Side chain choices in a minibinder against a plasmid stabilization system protein

The starting design is a 76-residue minibinder that lays two helices against its target, a plasmid stabilization system protein from Cyanophyceae.

Target sequence: MAFRVEISPSALTDAEEAFLYMQKDSSLNAEEWYNGLVNAILSLENLPNRCPLASESEEIGREIRQLIYKRYRILFSVSEEIVQVLRIRHTARDWLSSDEL

Starting binder sequence: SQLAEDKARIKRIFAEIPVLLERGRQLKDMIENGTGDVDAARAELAEVKRKKRGAEARLEKALEIRRQHRKAAEAQ

The predicted pose of the binder on its target:
């Protein structure tokens, strides 16, 4: 079964900020990363539960899964037939807190 | 195919957003530093913000259209 993917405003902002950060070093690399991010997000249409729970899930009290894409964590939740992309966070940053959702 | 076209549209809209953010950043710098025609920069910044909100709305609609197309395909 194919899931429907939704991207939250917060996740879009995260992606935009990541793009601008990388653009400072290389516009080409930033563009390639941003284009591939769409492919990674849309891949969650299939078997999104294959992705492991994020470490934050227990403390936040939500089942939040992650997909690693080029040193970024695509944080998402699954309900019924919908994948909600919640945040996109660099792997070197601290764990997400509930107030950042 | 329809799903391939949906994906291509989503990618094109997604790619518009960083371009608008970069232009917005340049305009904010011009206004803050007082370089060039600041009144023109303020007007363009307002337009860039409108275009960004428009691109975000179009992205949400494109994702919804793709969901509908996938749902219809699964029903067949």
């Amino acid at each position: 079964m194919a899931f429907r993917v939704e991207i939250s405003p917060s996740a879009l902002t995260d992606a935009e900020e990541a793009f601008l950060y990388m653009q400072k070093d290389s516009s080409l690399n930033a563009e390639e990363w941003y284009n591939g991010l769409v492919n990674a997000i849309l891949s969650l249409e299939n078997l999104p539960n294959r992705c492991p729970l994020a470490s934050e899930s227990e403390e936040i009290g939500r089942e939040i899964r992650q997909l690693i894409y080029k040193r970024y964590r695509i944080l998402f939740s699954v309900s019924e037939e919908i994948v909600q992309v919640l945040r996109i966070r660099h792997t070197a940053r601290d764990w997400l807190s509930s107030d950042e959702l | 195919s329809q799903l391939a076209e949906d994906k291509a549209r989503i990618k094109r809209i997604f790619a518009e957003i960083p371009v608008l953010l970069e232009r917005g950043r340049q305009l904010k710098d011009m206004i803050e530093n007082g370089t060039g025609d600041v009144d023109a920069a303020r007007a363009e910044l307002a337009e860039v913000k409108r275009k960004k909100r428009g691109a975000e709305a179009r992205l949400e609609k494109a994702l919804e259209i793709r969901r509908q197309h996938r749902k219809a395909a699964e029903a067949q």

On the binder's first helix, F14, P18 and L21 rest on a target surface that includes F19, L20, Y34 and V38. On its second, L63 touches target I7, while K52, R66, R67 and R70 form salt bridges with target glutamates. All structures and binding changes here come from a prediction model and are not measured. Each variant makes one substitution in the running best, which is initially the starting design.

Problem. Binder L21, on the first helix, lies against target E16 and L20. Would L21→I be expected to hurt binding?

Solution. No, the prediction shows no real effect. Isoleucine touches the same two residues, which suggests that either hydrophobic shape serves here. The starting design remains the running best.

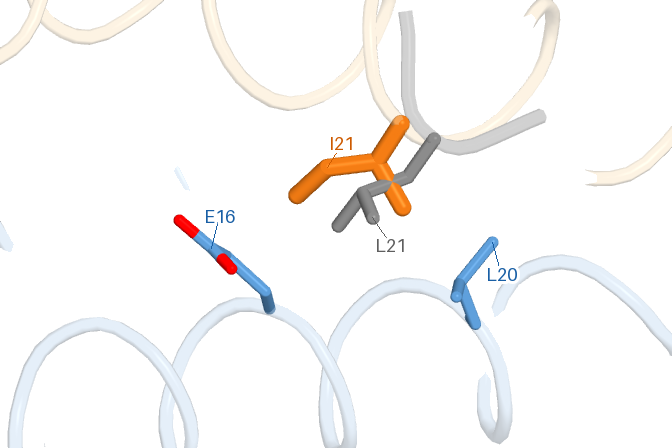
L21→I beside target E16 and L20, with the old side chain in gray, the new one in orange and target residues in blue. Dashes in these pictures mark polar contacts in a single prediction; the discussion ignores those that don't recur across predictions.

Problem. Binder R67, on the second helix, touches target R4 and forms a salt bridge with target E6. Which is predicted to bind more tightly, the R67→F variant or the running best?

Solution. The variant, by a large predicted margin. Phenylalanine gives up the salt bridge and settles against target A2, F3, R4 and E81. A broad ring probably covers this patch better, and it also removes a positive charge from beside target R4. R67→F is carried forward.

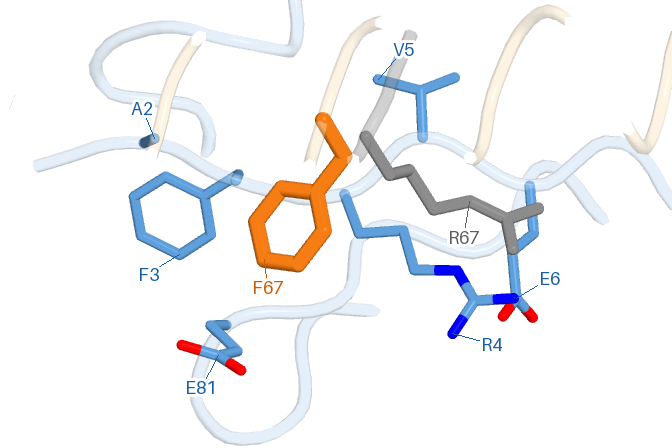
R67→F with target A2, F3, R4, E6 and E81.

Problem. Binder E64 only grazes target R4. Is E64→D bad news for predicted binding?

Solution. No, the news is neutral. The shorter aspartate meets target R4 in a salt bridge, yet the computed binding holds level. Such a pair may gain little over leaving both charges in water. The running best keeps E64.

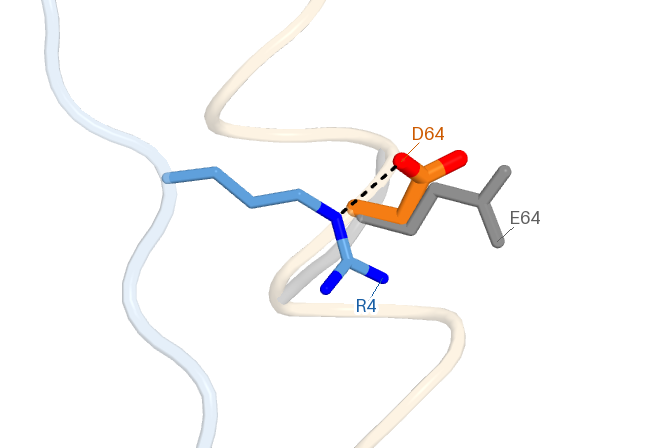
E64→D beside target R4.

Problem. Binder R66 rests against target E45 and forms a salt bridge with it. Is the R66→Y variant predicted to be the better binder?

Solution. No, it is predicted to be comparable. Tyrosine stays against target E45 and hydrogen bonds to it, while binder K7 picks up a salt bridge to the same glutamate. These contacts may make up for the lost pairing. R66 stays.

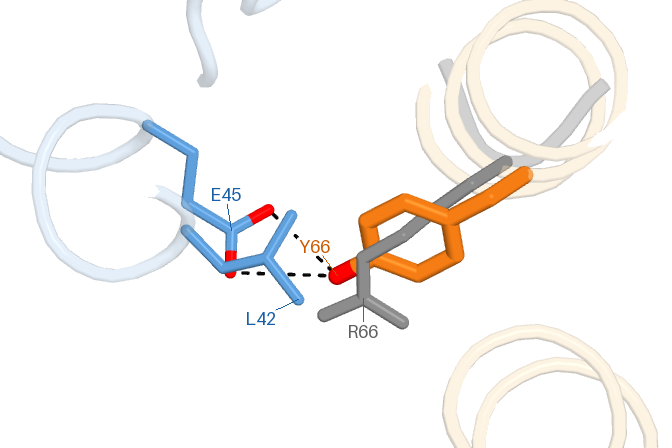
R66→Y with target L42 and E45.

Problem. Binder I10, on the first helix, touches target L42. Determine whether I10→E retains, exceeds or falls short of the running best's modelled binding.

Solution. It retains it in the model. Glutamate hardly reaches target L42, while binder F14 gains contact with target I7 and L42 and loses L37. The isoleucine's contribution seems modest or replaceable. The substitution is not kept.

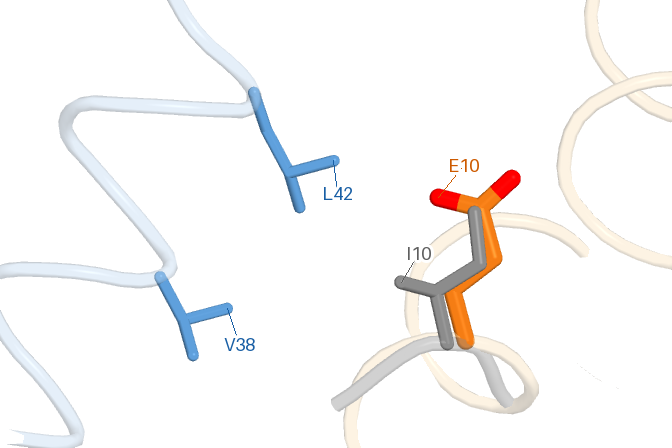
I10→E with target V38 and L42.

Problem. Binder F67 covers target A2, F3, R4 and E81. What is the expected affinity change for F67→M?

Solution. A decrease is expected. Methionine reaches target A2, F3 and R4 but misses E81, and binder R70 and E74 lose hydrogen bonds to the backbone of target E45 and M1, respectively. A flexible chain probably seats this end of the helix less well than a flat ring. F67 stays.

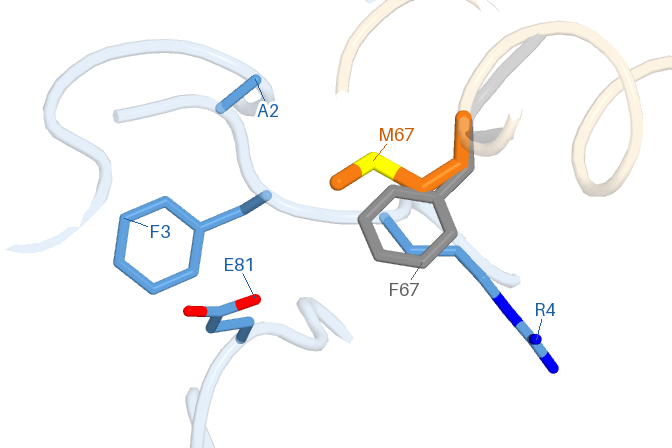
F67→M among target A2, F3, R4 and E81.

Problem. Binder R70 touches target A2, forms a salt bridge with E45, and hydrogen bonds to the target at N46 and the backbone of F3 and E45. Would R70→Q hurt predicted binding?

Solution. No, it likely makes no real difference. Glutamine keeps the contact with target A2 and hydrogen bonds to E45. The contacts do not explain why losing the rest of the network costs so little. The running best keeps R70.

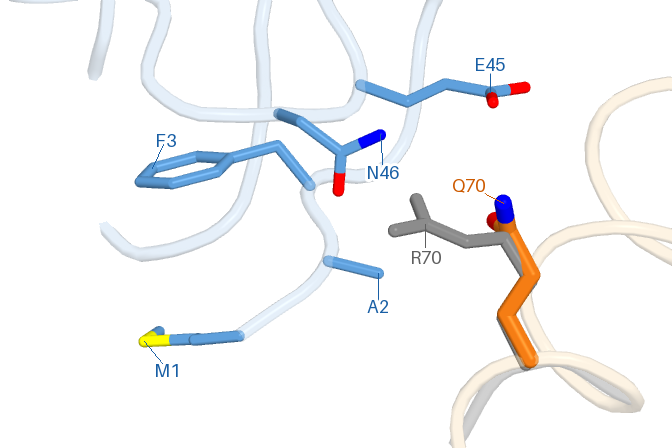
R70→Q with target A2, F3, E45 and N46.

Problem. Binder I10 leans on target L42. Compare the I10→Y variant with the running best: which is modelled to bind more tightly?

Solution. The running best, and the predicted gap is large. Tyrosine touches target V38 as well as L42, so added contact need not mean a better fit. Since glutamate is tolerated here, the ring's bulk is a likelier cause than its polar hydroxyl. I10 stays.

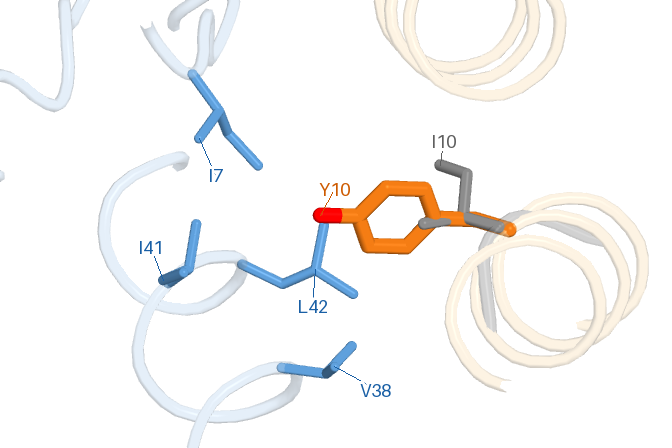
I10→Y among target I7, V38, I41 and L42.

Problem. The ring of binder F67 lies across target A2, F3, R4 and E81. Is F67→L bad news for modelled binding?

Solution. Yes, predicted binding suffers. Leucine holds on to target A2 and R4 but reaches neither F3 nor E81. Together with the methionine result, this suggests that the patch rewards an aromatic ring's breadth beyond simple hydrophobicity. F67 is retained.

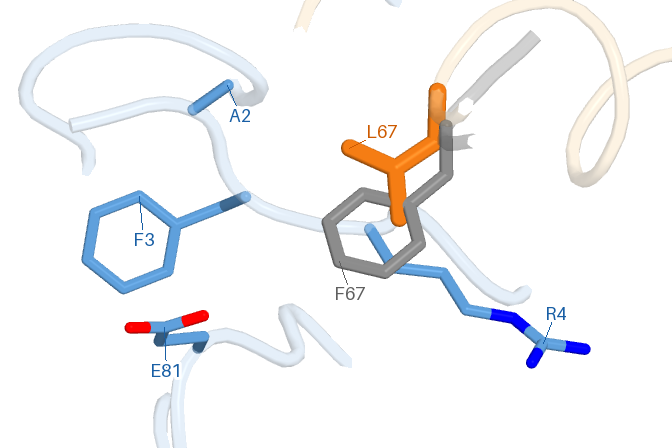
F67→L with target A2, F3, R4 and E81.

Problem. In the running best, binder K7 lies against target L42. Is K7→A predicted to give a better binder?

Solution. No, the two are predicted to be comparable. Alanine only brushes target L42, and binder K11 gains a hydrogen bond to target N39. The long side chain at position 7 appears dispensable. The running best is unchanged.

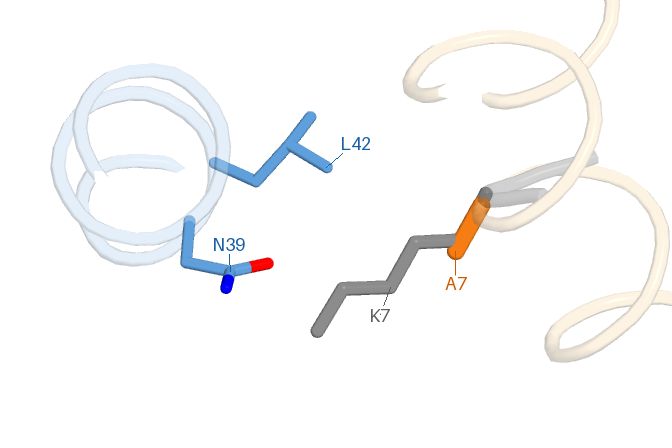
K7→A near target N39 and L42.

Problem. Binder L63, on the second helix, sits against target I7. Determine whether the computed binding of L63→E matches, exceeds or falls short of that of the running best.

Solution. It is predicted to fall far short. Glutamate touches target V5 and hydrogen bonds to its backbone, but the contact with I7 is gone. Drawing a charged group out of water onto these hydrophobic strand residues probably costs more than the bond repays. L63 stays.

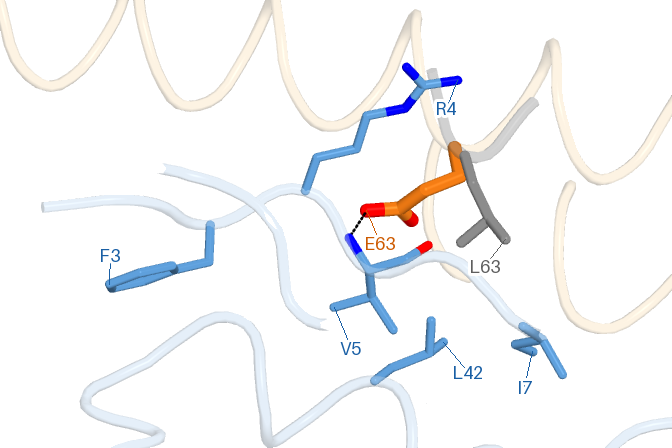
L63→E among target F3, V5, I7 and L42.

Problem. Binder F14 nestles against Y34, L37 and V38 on the target. What affinity change is expected for F14→L?

Solution. A large decrease is predicted. Leucine still touches target Y34 and V38 but loses L37. The smaller side chain probably cannot reproduce the ring's fit against this surface. The running best keeps F14.

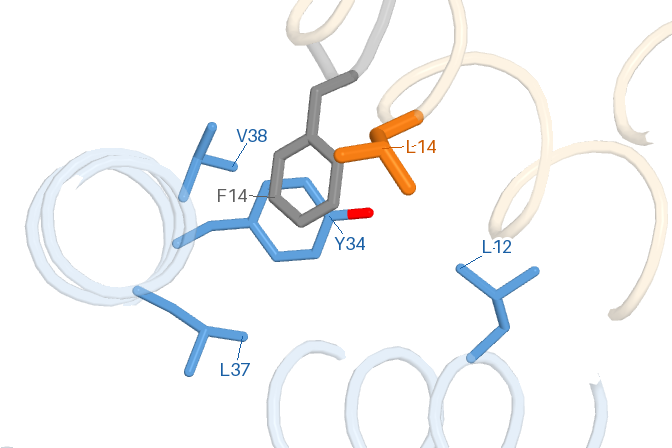
F14→L with target L12, Y34, L37 and V38.

Problem. Consider binder F14 again, against target Y34, L37 and V38. Would F14→E be expected to weaken the binder's hold?

Solution. Yes, it is predicted to hurt. Glutamate also keeps target Y34 and V38 and loses L37, again pointing to the missing ring. The setback is milder than with leucine, perhaps because binder K11 gains hydrogen bonds to target N35 and N39. F14 stays.

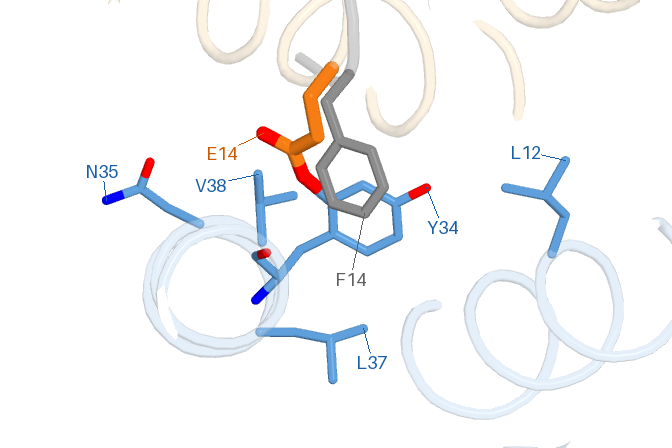
F14→E with target Y34, N35, L37 and V38.

Problem. Binder E56, on the second helix, touches target L12 and lies near the like charge of target E16. Which has the tighter predicted binding, E56→H or the running best?

Solution. The E56→H variant. Histidine preserves the contact with target L12 and hydrogen bonds to E16. Replacing repulsion between two acids with a compatible polar contact is the likely reason. E56→H joins R67→F in the running best.

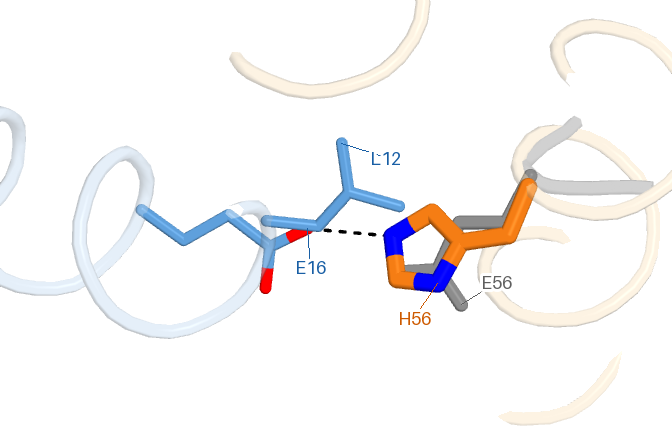
E56→H beside target L12 and E16.

Problem. Binder F14 now touches target Y34, L37 and V38, with a backbone hydrogen bond to Y34. Does F14→I spell trouble for computed binding?

Solution. Yes, predicted binding suffers greatly. Isoleucine touches target Y34 and V38, but the L37 contact and the hydrogen bond disappear. With leucine, glutamate and isoleucine all behind phenylalanine, the ring's size and flat shape seem to matter. F14 is retained.

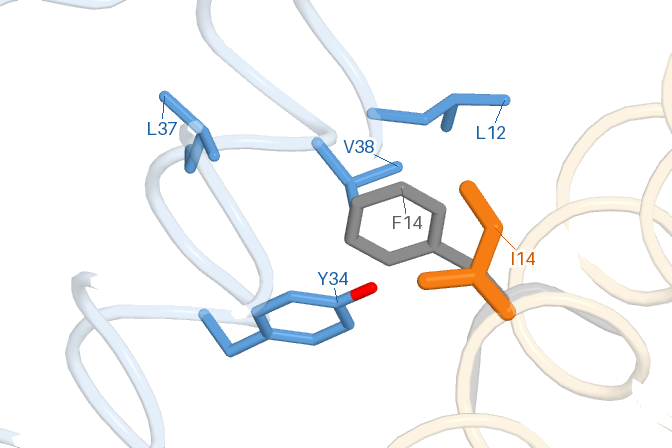
F14→I among target L12, Y34, L37 and V38.

Problem. Binder E22, on the first helix, touches and hydrogen bonds to target Q23, and sits close to target E31. Is E22→T predicted to make a better binder?

Solution. Yes, it is predicted to be better. Threonine keeps the hydrogen bond to target Q23 while removing a negative charge near E31. Relief of repulsion is a plausible cause, though other contacts shift too, with binder R25 settling against target L20. E22→T is carried forward.

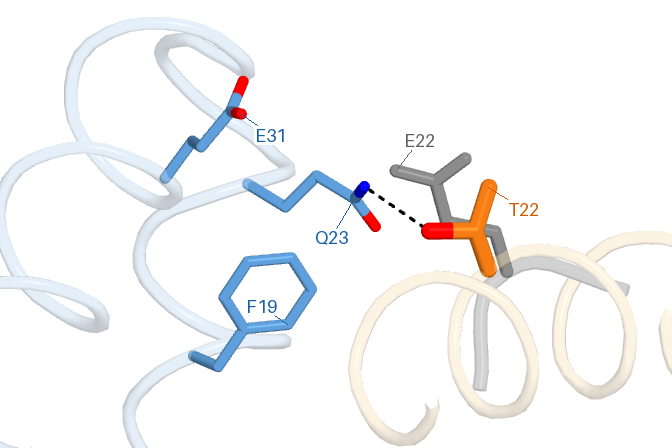
E22→T with target F19, Q23 and E31.

Problem. Binder R25 rests on target L20 and hydrogen bonds to its backbone and to target Q23. Determine whether R25→D retains, exceeds or falls short of the running best's predicted binding.

Solution. It is predicted to retain it. Aspartate loses those hydrogen bonds but still touches target L20 and forms a salt bridge with target K24, apparently an even trade. R25 stays.

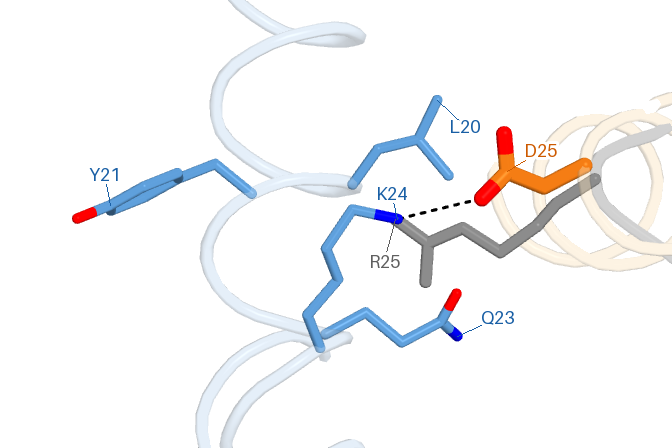
R25→D with target L20, Q23 and K24.

The best design overall combines R67→F, E56→H and E22→T. It is predicted to bind far better than the starting design, and its interface is modelled with confidence.

Final binder sequence: SQLAEDKARIKRIFAEIPVLLTRGRQLKDMIENGTGDVDAARAELAEVKRKKRGAHARLEKALEIRFQHRKAAEAQ

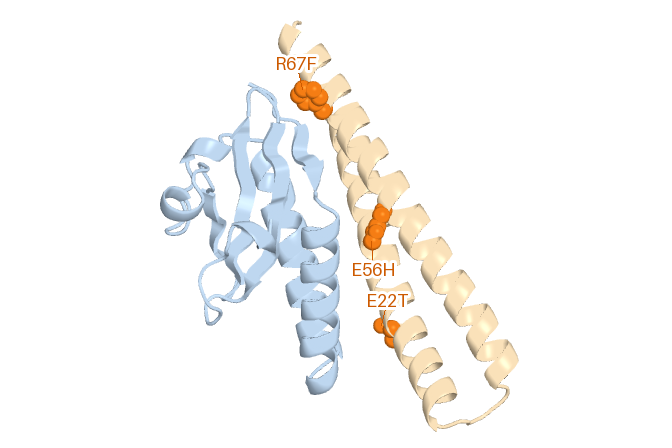
The final complex, with the target in pale blue, the binder in pale orange and the side chains that differ from the start as orange spheres.

Against this target, the predictions favor three hydrophobic anchors: binder F14 against target I7, Y34 and V38, binder L63 against target V5 and I7, and binder F67 across target A2, F3, R4 and E81. Positions 14 and 67 prefer phenylalanine to every alternative tried, and position 63 strongly prefers leucine to glutamate. Around the anchors, the predictions favor hydrogen bonding without a negative charge, as with binder H56 beside target E16 and binder T22 beside target Q23.

Binder positions 7, 21, 25, 64, 66 and 70 each tolerate the one replacement tried, and a new salt bridge alone does not promise a predicted gain. The choices the predictions argue against are giving up either phenylalanine ring, putting an acid at position 63 or a bulky ring at position 10, and facing target E16 or E31 with another glutamate.